# Designing an antibody Fv against ZapA

The target is the bacterial cell division protein ZapA (residues unprefixed): MRSFNLKILGTEVSFKSEADHDTVERAKTLVEERYETLYSPGMPISKEKLLTFLVLGLADDYLQTAEKLQALEERLQRLTMRVEGCTEDPAAPQE

The starting Fv (heavy chain H: and light chain L:, each numbered sequentially): VH: QVQLQQSGPGLVKPSQTLSLTCAISGDSVSSSGVLWNWIRQSPSRGLEWLGRILYLGRLFNDYALSVKSRITINPDTSKNQFSLQLNSVTPEDTAVYYCARLEWREDSASIIWGQGTLVTVSS VL: DIQMTQSPSSLSASVGDRVTITCRASQTVDKLLAWYQQKPGKAPKLLIYAASSLQSGVPSRFSGSGSGTDFTLTISSLQPEDFATYYCQQFYDGGTFGQGTKVEIK

Modelled complex:
């Protein structure tokens, strides 16, 4: 467990995590970069609503990435089964 | 220059669905950070904001509480339009309906109105 | 929804008068407030955005002030072309309009 103290989107936060410092810093950078793409100075939307949109966008990205990862893992399993079938001993059954 | 052209019927019977379309030229309905609004106006209630859509990475909707159960606003990117559907109308929904494009920046703001459509809800 | 209450509902004033219209929100809207002018048969025209920023092409006699719940539109020296109805609109949550203030020239 590592202790972290950061300022993110103007808010001070402290927490403990098993993540390394580089992972936490990259997460902070991602959040701040995403906020800047949503935020336009003078935009007629409250910070609270922009943060809600940011959270929803990150949640959607997570769900889409999880779906893609699952699909990729299934493809790799199918390819692995084909490779193992081709590289098996010539005396082994073909399957 | 951005221009908004409204279309749709001006007479709707009670209990039916009011349906209007706003065609956009000079901009895209999917432009990031632009608020695409529907607003109506009647002598008894003045200006009334009904709802809006905006793209911020994805599509978000925001509807006035008074019509939330009956309203839908949808973009159509292939036709570069956005629409208003208001279900179960009554004579109290009689008004001039406007679509409007709103964009604020640090040093400027822009609002572009459609031409307005009088919709009468009557038997 | 955030309710916007304008005061007064109507007023009469002479050319050259200083006119003040107020708008009160039922909860904070920060500075996410606009003022509009509407003349009969026309769509509303934006005057002030972000509570106090003057829109391009709007005469400098118009000014806006306030933050949070209480907002003011001021016309420093009323002109004959300022006969109109004025509306505020908040953008903190949704986009609620005030009920309007009709300004009549004596």
């Amino acid at each position: 467990m590592r202790s972290f103290n950061l300022k993110i989107l103007g808010t001070e936060v402290s927490f403990k995590s098993e993540a390394d410092h580089d992972t936490v810093e990259r997460a902070k950078t991602l959040v701040e970069e995403r906020y800047e793409t949503l935020y336009s100075p003078g935009m007629p939307i409250s910070k609270e609503k922009l943060l809600t949109f940011l959270v929803l966008g990150l949640a959607d990205d997570y769900l889409q990435t999880a779906e893609k990862l699952q699909a990729l893992e299934e493809r790799l399993q199918r390819l692995t089964m084909r490779v193992e079938g081709c590289t098996e001993d010539p005396a082994a059954p073909q399957e | 220059q951005v221009q908004l052209q409204q279309s749709g019927p001006g007479l709707v019977k009670p209990s039916q669905t009011l349906s209007l379309t706003c065609a956009i030229s000079g901009d895209s309905v999917s432009s990031s950070g632009v608020l695409w609004n529907w607003i109506r106006q009647s002598p008894s209630r003045g200006l009334e904001w009904l709802g809006r859509i905006l793209y911020l990475g994805r599509l978000f909707n925001d509807y006035a509480l008074s019509v939330k159960s009956r309203i839908t606003i949808n973009p159509d990117t292939s036709k570069n339009q956005f629409s208003l559907q208001l279900n179960s109308v009554t004579p109290e929904d009689t008004a001039v309906y406007y679509c409007a494009r709103l964009e604020w920046r640090e040093d400027s703001a822009s609002i572009i109105w459609g031409q307005g459509t009088l919709v009468t809800v009557s038997s | 929804d955030i309710q916007m209450t304008q005061s007064p509902s109507s007023l009469s004033a002479s050319v050259g008068d200083r006119v003040t219209i107020t708008c009160r929100a039922s909860q904070t809207v920060d500075k996410l407030l606009a003022w509009y002018q509407q003349k009969p048969g026309k769509a509303p025209k934006l005057l002030i955005y972000a509570a106090s920023s003057l829109q391009s092409g709007v005469p400098s006699r118009f000014s806006g002030s306030g933050s949070g719940t209480d907002f003011t539109l001021t016309i420093s020296s009323l002109q004959p072309e300022d006969f109109a109805t004025y509306y505020c609109q908040q953008f903190y949550d949704g986009g609620t309009f005030g009920q309007g203030t009709k300004v009549e020239i004596k």

The structures and binding effects described here may be plausible, but all are predictions rather than measurements.

## Design 1

Could G to I at position H:33, L to Y at L:32 and F to W at L:91 give the binder a tighter hold on the target?

Prediction: No, a looser hold, so the starting design remains the running best. Originally, H:G33 grazes M43, L:L32 lies against P44, I45 and S46, and L:F91 rests on P44. The variant cannot be placed confidently. Three larger side chains may crowd this target loop, though none can be singled out.

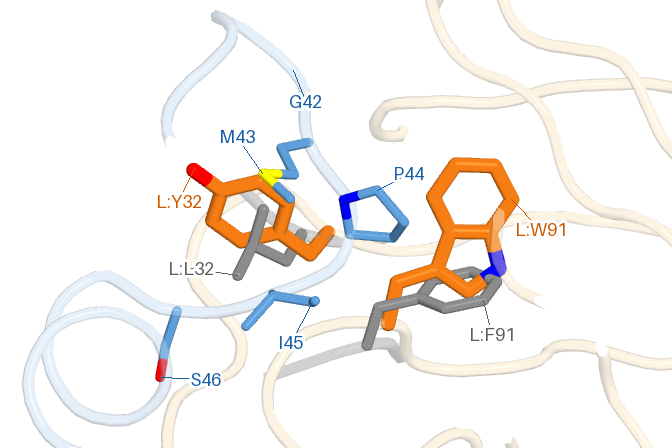
L to Y at L:32 and F to W at L:91 beside G42 to S46, with old side chains gray, new ones orange and target residues blue. Here and below, any dashes link polar atoms that lie close in one sampled model; the text goes by what most predictions agree on, which may be fewer bonds.

## Design 2

How does binding shift, if at all, with L to F at position H:56, R to Y at H:58 and G to I at L:94?

Prediction: It shifts downward, and the replacements are dropped. In CDR-H2, H:L56 touches L38, M43 and F53, while H:R58 forms a salt bridge with D60; L:G94 has no lasting contact. No reliable pose emerges afterward. Tyrosine cannot keep the charge pairing, which may contribute.

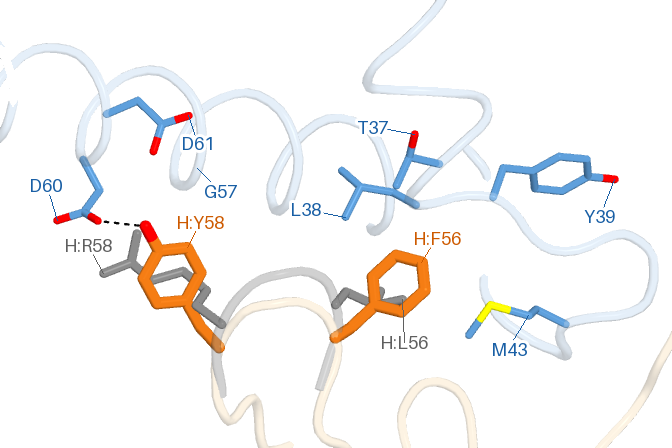
L to F at H:56 and R to Y at H:58 near L38, M43, D60 and D61.

## Design 3

Would a variant with V to A at position H:34, G to E at H:57 and F to L at L:91 be preferred over the running best?

Prediction: No; neither binds better, and the running best stays. H:34 makes no steady contact either way, and L:L91 touches P44 as phenylalanine does. Where glycine had no partner, H:E57 gains a salt bridge to R34, a hydrogen bond to T37 and packing on L38. These contacts bring no evident net benefit.

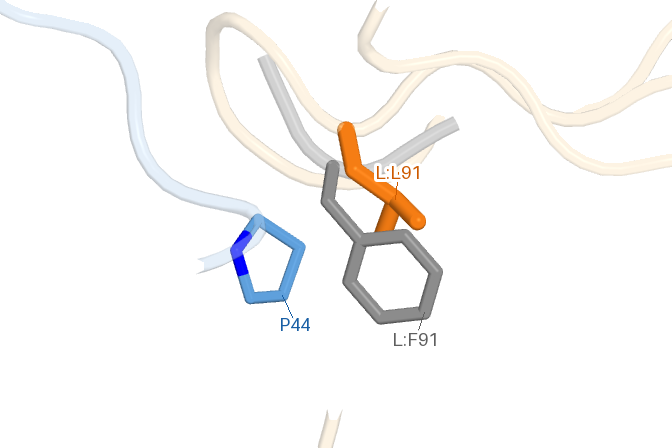
F to L at L:91 beside P44.

## Design 4

Could L to M at position H:54 tighten the hold?

Prediction: No, the hold stays similar, so leucine remains. The flexible methionine keeps leucine's contact with I45 and also reaches F53. Either hydrophobic side chain seems to suit this nonpolar patch.

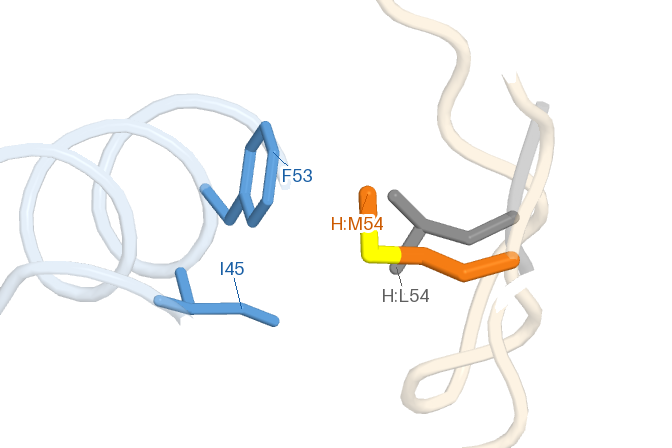
L to M at H:54 beside I45 and F53.

## Design 5

Which way, if any, does binding move with L to R at position L:32?

Prediction: It moves downward, and leucine stays. This CDR-L1 leucine covers P44, I45 and S46, whereas the arginine variant has no trustworthy pose. A long, charged side chain probably fits poorly against this largely nonpolar stretch.

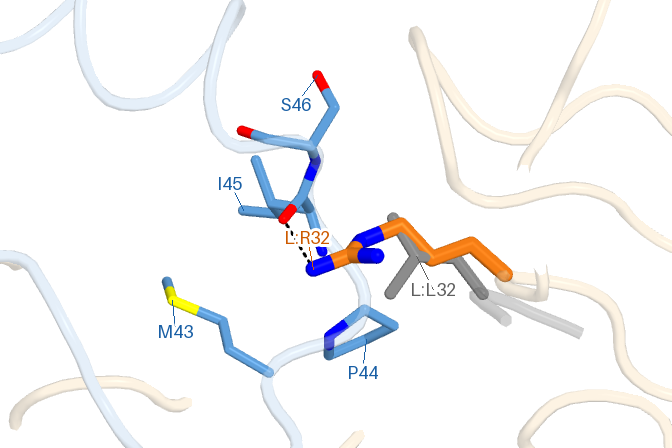
L to R at L:32 beside M43, P44, I45 and S46.

## Design 6

Would L to I at position H:56, R to K at H:105 and F to Y at L:91 engage the target better than the running best?

Prediction: No, the running best binds better and is retained. In it, H:L56 meets L38, M43 and F53, H:R105 brushes P41 and G42, and L:F91 meets P44. The replacements are chemically conservative, yet the variant's placement is uncertain, and the contacts do not reveal why.

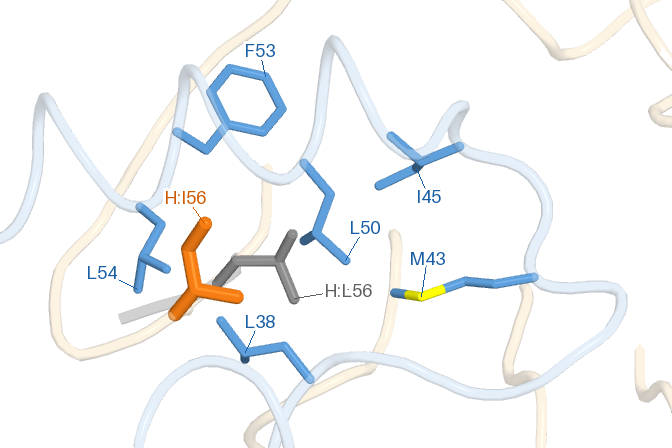
L to I at H:56 near L38, M43, I45 and F53.

## Design 7

Could L to F at position H:35, L to M at H:54 and L to G at H:56 give a firmer grip?

Prediction: Yes, a firmer grip, and this becomes the running best. In CDR-H1, H:F35 spans M43, P44 and I45, where leucine reached only P44. H:54 moves its contact from I45 to F53. H:G56 gives up leucine's packing and only skims T37 and L38.

Elsewhere, H:F60 gains L38, H:R105 gains S40, and H:W104 hydrogen-bonds to the G42 backbone. Adding bulk at one position while removing it at another may let the binder settle differently. The methionine alone made no difference in design 4, and the other two replacements are not separated here.

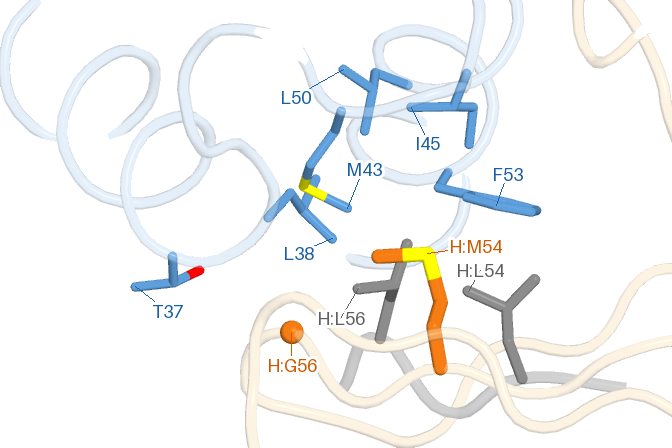
L to G at H:56 and L to M at H:54 near T37, L38, M43, I45 and F53.

## Design 8

How does binding respond to F to Y at position H:35, D to N at L:93 and G to A at L:94?

Prediction: It weakens, so none is kept. No dependable pose is found. Tyrosine brings a hydroxyl to the ring facing M43, P44 and I45, and asparagine removes the charge that pairs L:D93 with K49. Either could matter, as could enlarging L:G94, although it has no steady target contact.

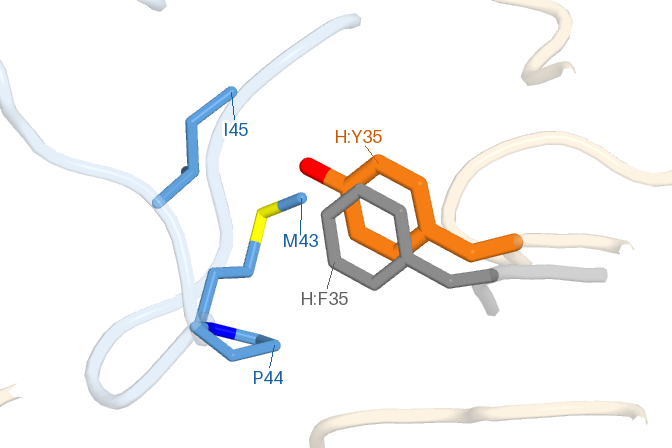
F to Y at H:35 beside M43, P44 and I45.

## Design 9

Would G to Q at position H:33 with R to K at H:58 be preferred over the running best?

Prediction: Yes, it binds better, and both are carried forward. Glycine only grazed M43. H:Q33 lies along L38, Y39 and M43 and hydrogen-bonds to S40 and the backbones of E36 and Y39. Its amide seems well suited to the exposed polar groups where the target's helix gives way to a loop.

H:K58 keeps arginine's salt bridges to D60 and D61 and its packing on G57, without the close approach to the like-charged R34. Both replacements could contribute.

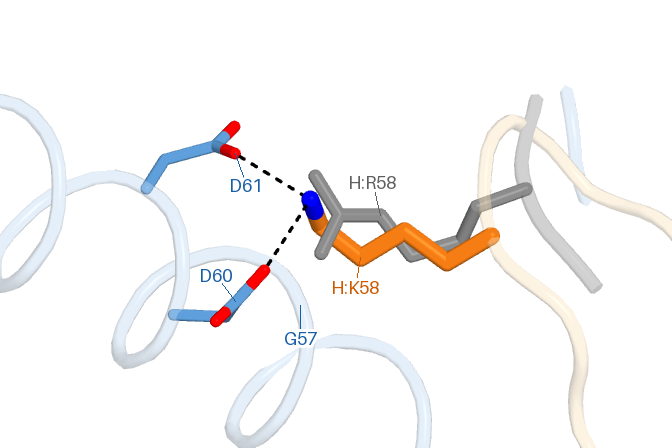
R to K at H:58 beside the target's G57, D60 and D61.

## Design 10

Could Y to W at position L:92 strengthen the hold?

Prediction: No, the hold stays similar, and tyrosine remains. Both CDR-L3 residues lie against S46 and hydrogen-bond to it through their own backbone. That bond needs no particular ring, which may explain the tolerance.

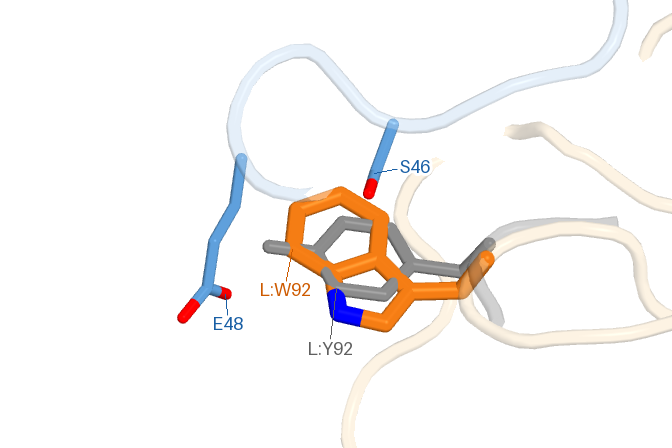
Y to W at L:92 beside S46 and E48.

## Design 11

How does binding shift, if at all, with F to L at position H:35?

Prediction: It shifts sharply downward, so phenylalanine stays. With the ring on M43, P44 and I45 gone, the binder has no convincing placement. Leucine served in the starting design, so the ring's importance probably depends on the replacements made since, perhaps the removal of the H:56 side chain.

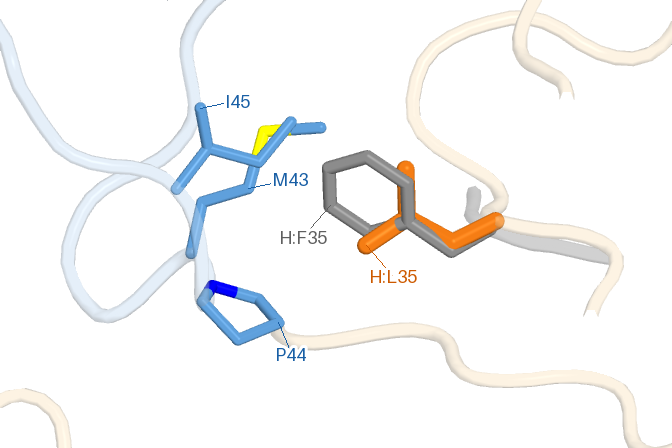
F to L at H:35 beside M43, P44 and I45.

## Design 12

Would L to D at position H:102 be favored over the running best?

Prediction: No, the running best binds far better and is retained. This CDR-H3 leucine presses on P44, which aspartate hardly reaches. H:Q33 also loses L38 and its bond to S40, and H:R105 loses S40. A carboxylate beside a nonpolar proline ring probably unsettles the neighboring contacts.

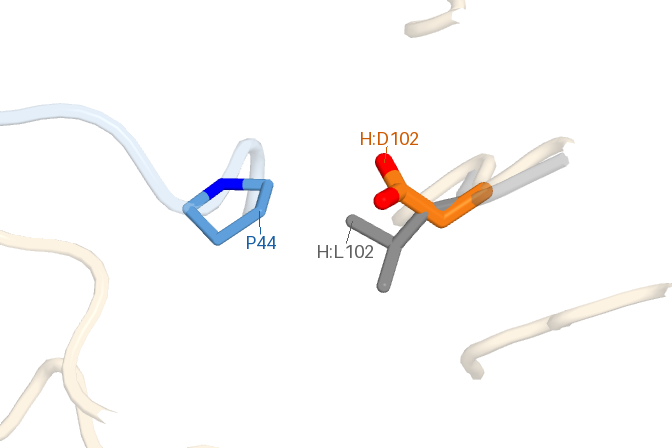
L to D at H:102 beside P44.

## Design 13

Could E to N at position H:106 and F to V at L:91 give a tighter hold?

Prediction: No, a much looser hold, and both are discarded. H:E106 rests on P41 and shares a backbone hydrogen bond with it, while asparagine merely brushes S40. L:V91 still touches P44 and adds a backbone bond to I45.

H:W104 gains M43 and L:Y92 a backbone-to-backbone bond with S46, but H:Q33 loses its bond to S40, H:R105 leaves S40, and H:F60 leaves L38. The target loop may sit differently, though neither replacement can be blamed alone.

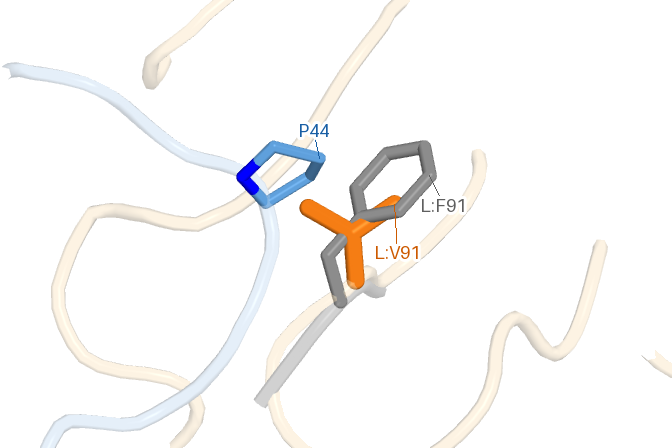
F to V at L:91 beside P44.

## Design 14

Which way, if any, does binding move with R to Y at position H:52?

Prediction: It moves upward, making this the running best. Arginine hydrogen-bonds to the P44 backbone, whereas tyrosine packs against F53. H:G56 gains a backbone hydrogen bond to T37, while H:Q33 loses its bond to Y39 and H:D62 its packing on K49. An aromatic ring likely suits the nonpolar F53 surface better than a charge does.

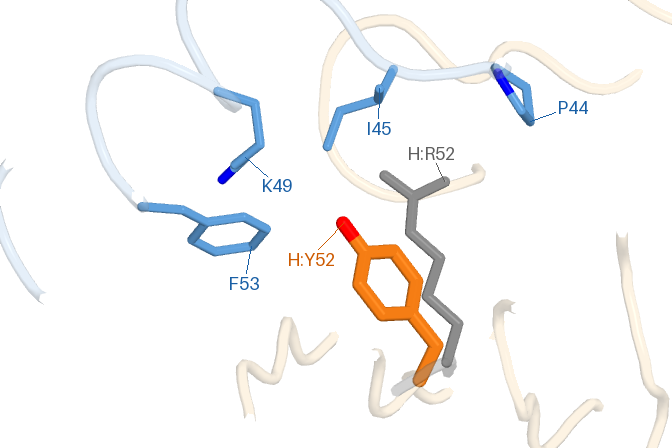
R to Y at H:52 near P44, I45, K49 and F53.

## Design 15

Would Q to G at position H:33 with G to Q at H:57 be preferred over the running best?

Prediction: No, the running best binds far better and stays. H:G33 only skims M43, forfeiting glutamine's packing and its bonds to E36, T37 and S40. H:Q57 touches and hydrogen-bonds to R34, where glycine just grazed T37. L:Y92 gains a backbone-to-backbone bond with S46, but H:G56 loses T37 and H:R105 loses S40. Losing H:Q33 is the likeliest cause, although it is not tested alone.

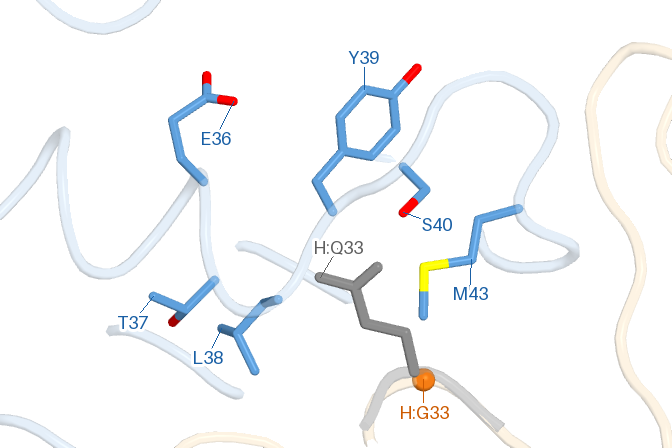
Q to G at H:33 beside E36, T37, L38, Y39, S40 and M43.

## What ZapA wants from a binder

The overall best is design 14: VH: QVQLQQSGPGLVKPSQTLSLTCAISGDSVSSSQVFWNWIRQSPSRGLEWLGYIMYGGKLFNDYALSVKSRITINPDTSKNQFSLQLNSVTPEDTAVYYCARLEWREDSASIIWGQGTLVTVSS VL: DIQMTQSPSSLSASVGDRVTITCRASQTVDKLLAWYQQKPGKAPKLLIYAASSLQSGVPSRFSGSGSGTDFTLTISSLQPEDFATYYCQQFYDGGTFGQGTKVEIK

It carries H:Q33, H:F35, H:Y52, H:M54, H:G56 and H:K58, with the light chain unchanged. It is predicted to bind far better than the starting design, with moderate confidence in the modelled interface.

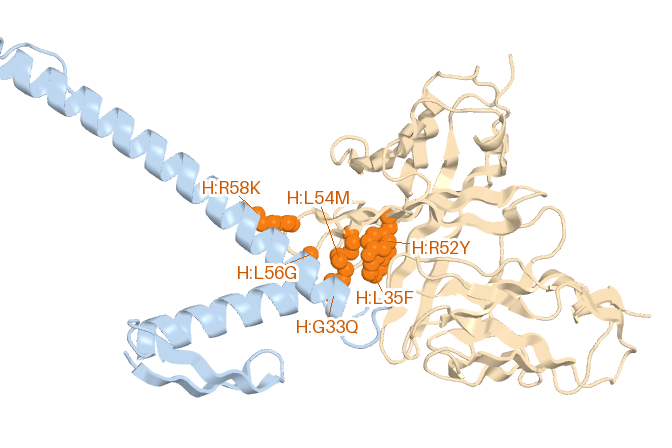
The whole final complex, with ZapA pale blue, the binder pale orange and side chains that differ from the start as orange spheres.

The predictions favor nonpolar cover for the M43 to I45 loop, supplied by H:F35, H:L102, H:W104, L:L32 and L:F91. On the helical side, they favor aromatic or hydrophobic residues against F53, here H:Y52, H:M54 and H:F60, alongside a small H:G56.

Around this core, the favored design places an amide at H:33 for E36, T37 and S40, a positive charge at H:58 for D60 and D61, and acids at H:62 and L:93 for K49. Backbone hydrogen bonds from H:E106 to P41 and from L:92 to S46 complete the grip, with tyrosine or tryptophan acceptable at L:92.

The clearest things to avoid, as modelled, are aspartate at H:102, arginine at L:32 and shrinking H:F35 to leucine in this setting. Added contacts with R34 come with no predicted gain in the combinations tried.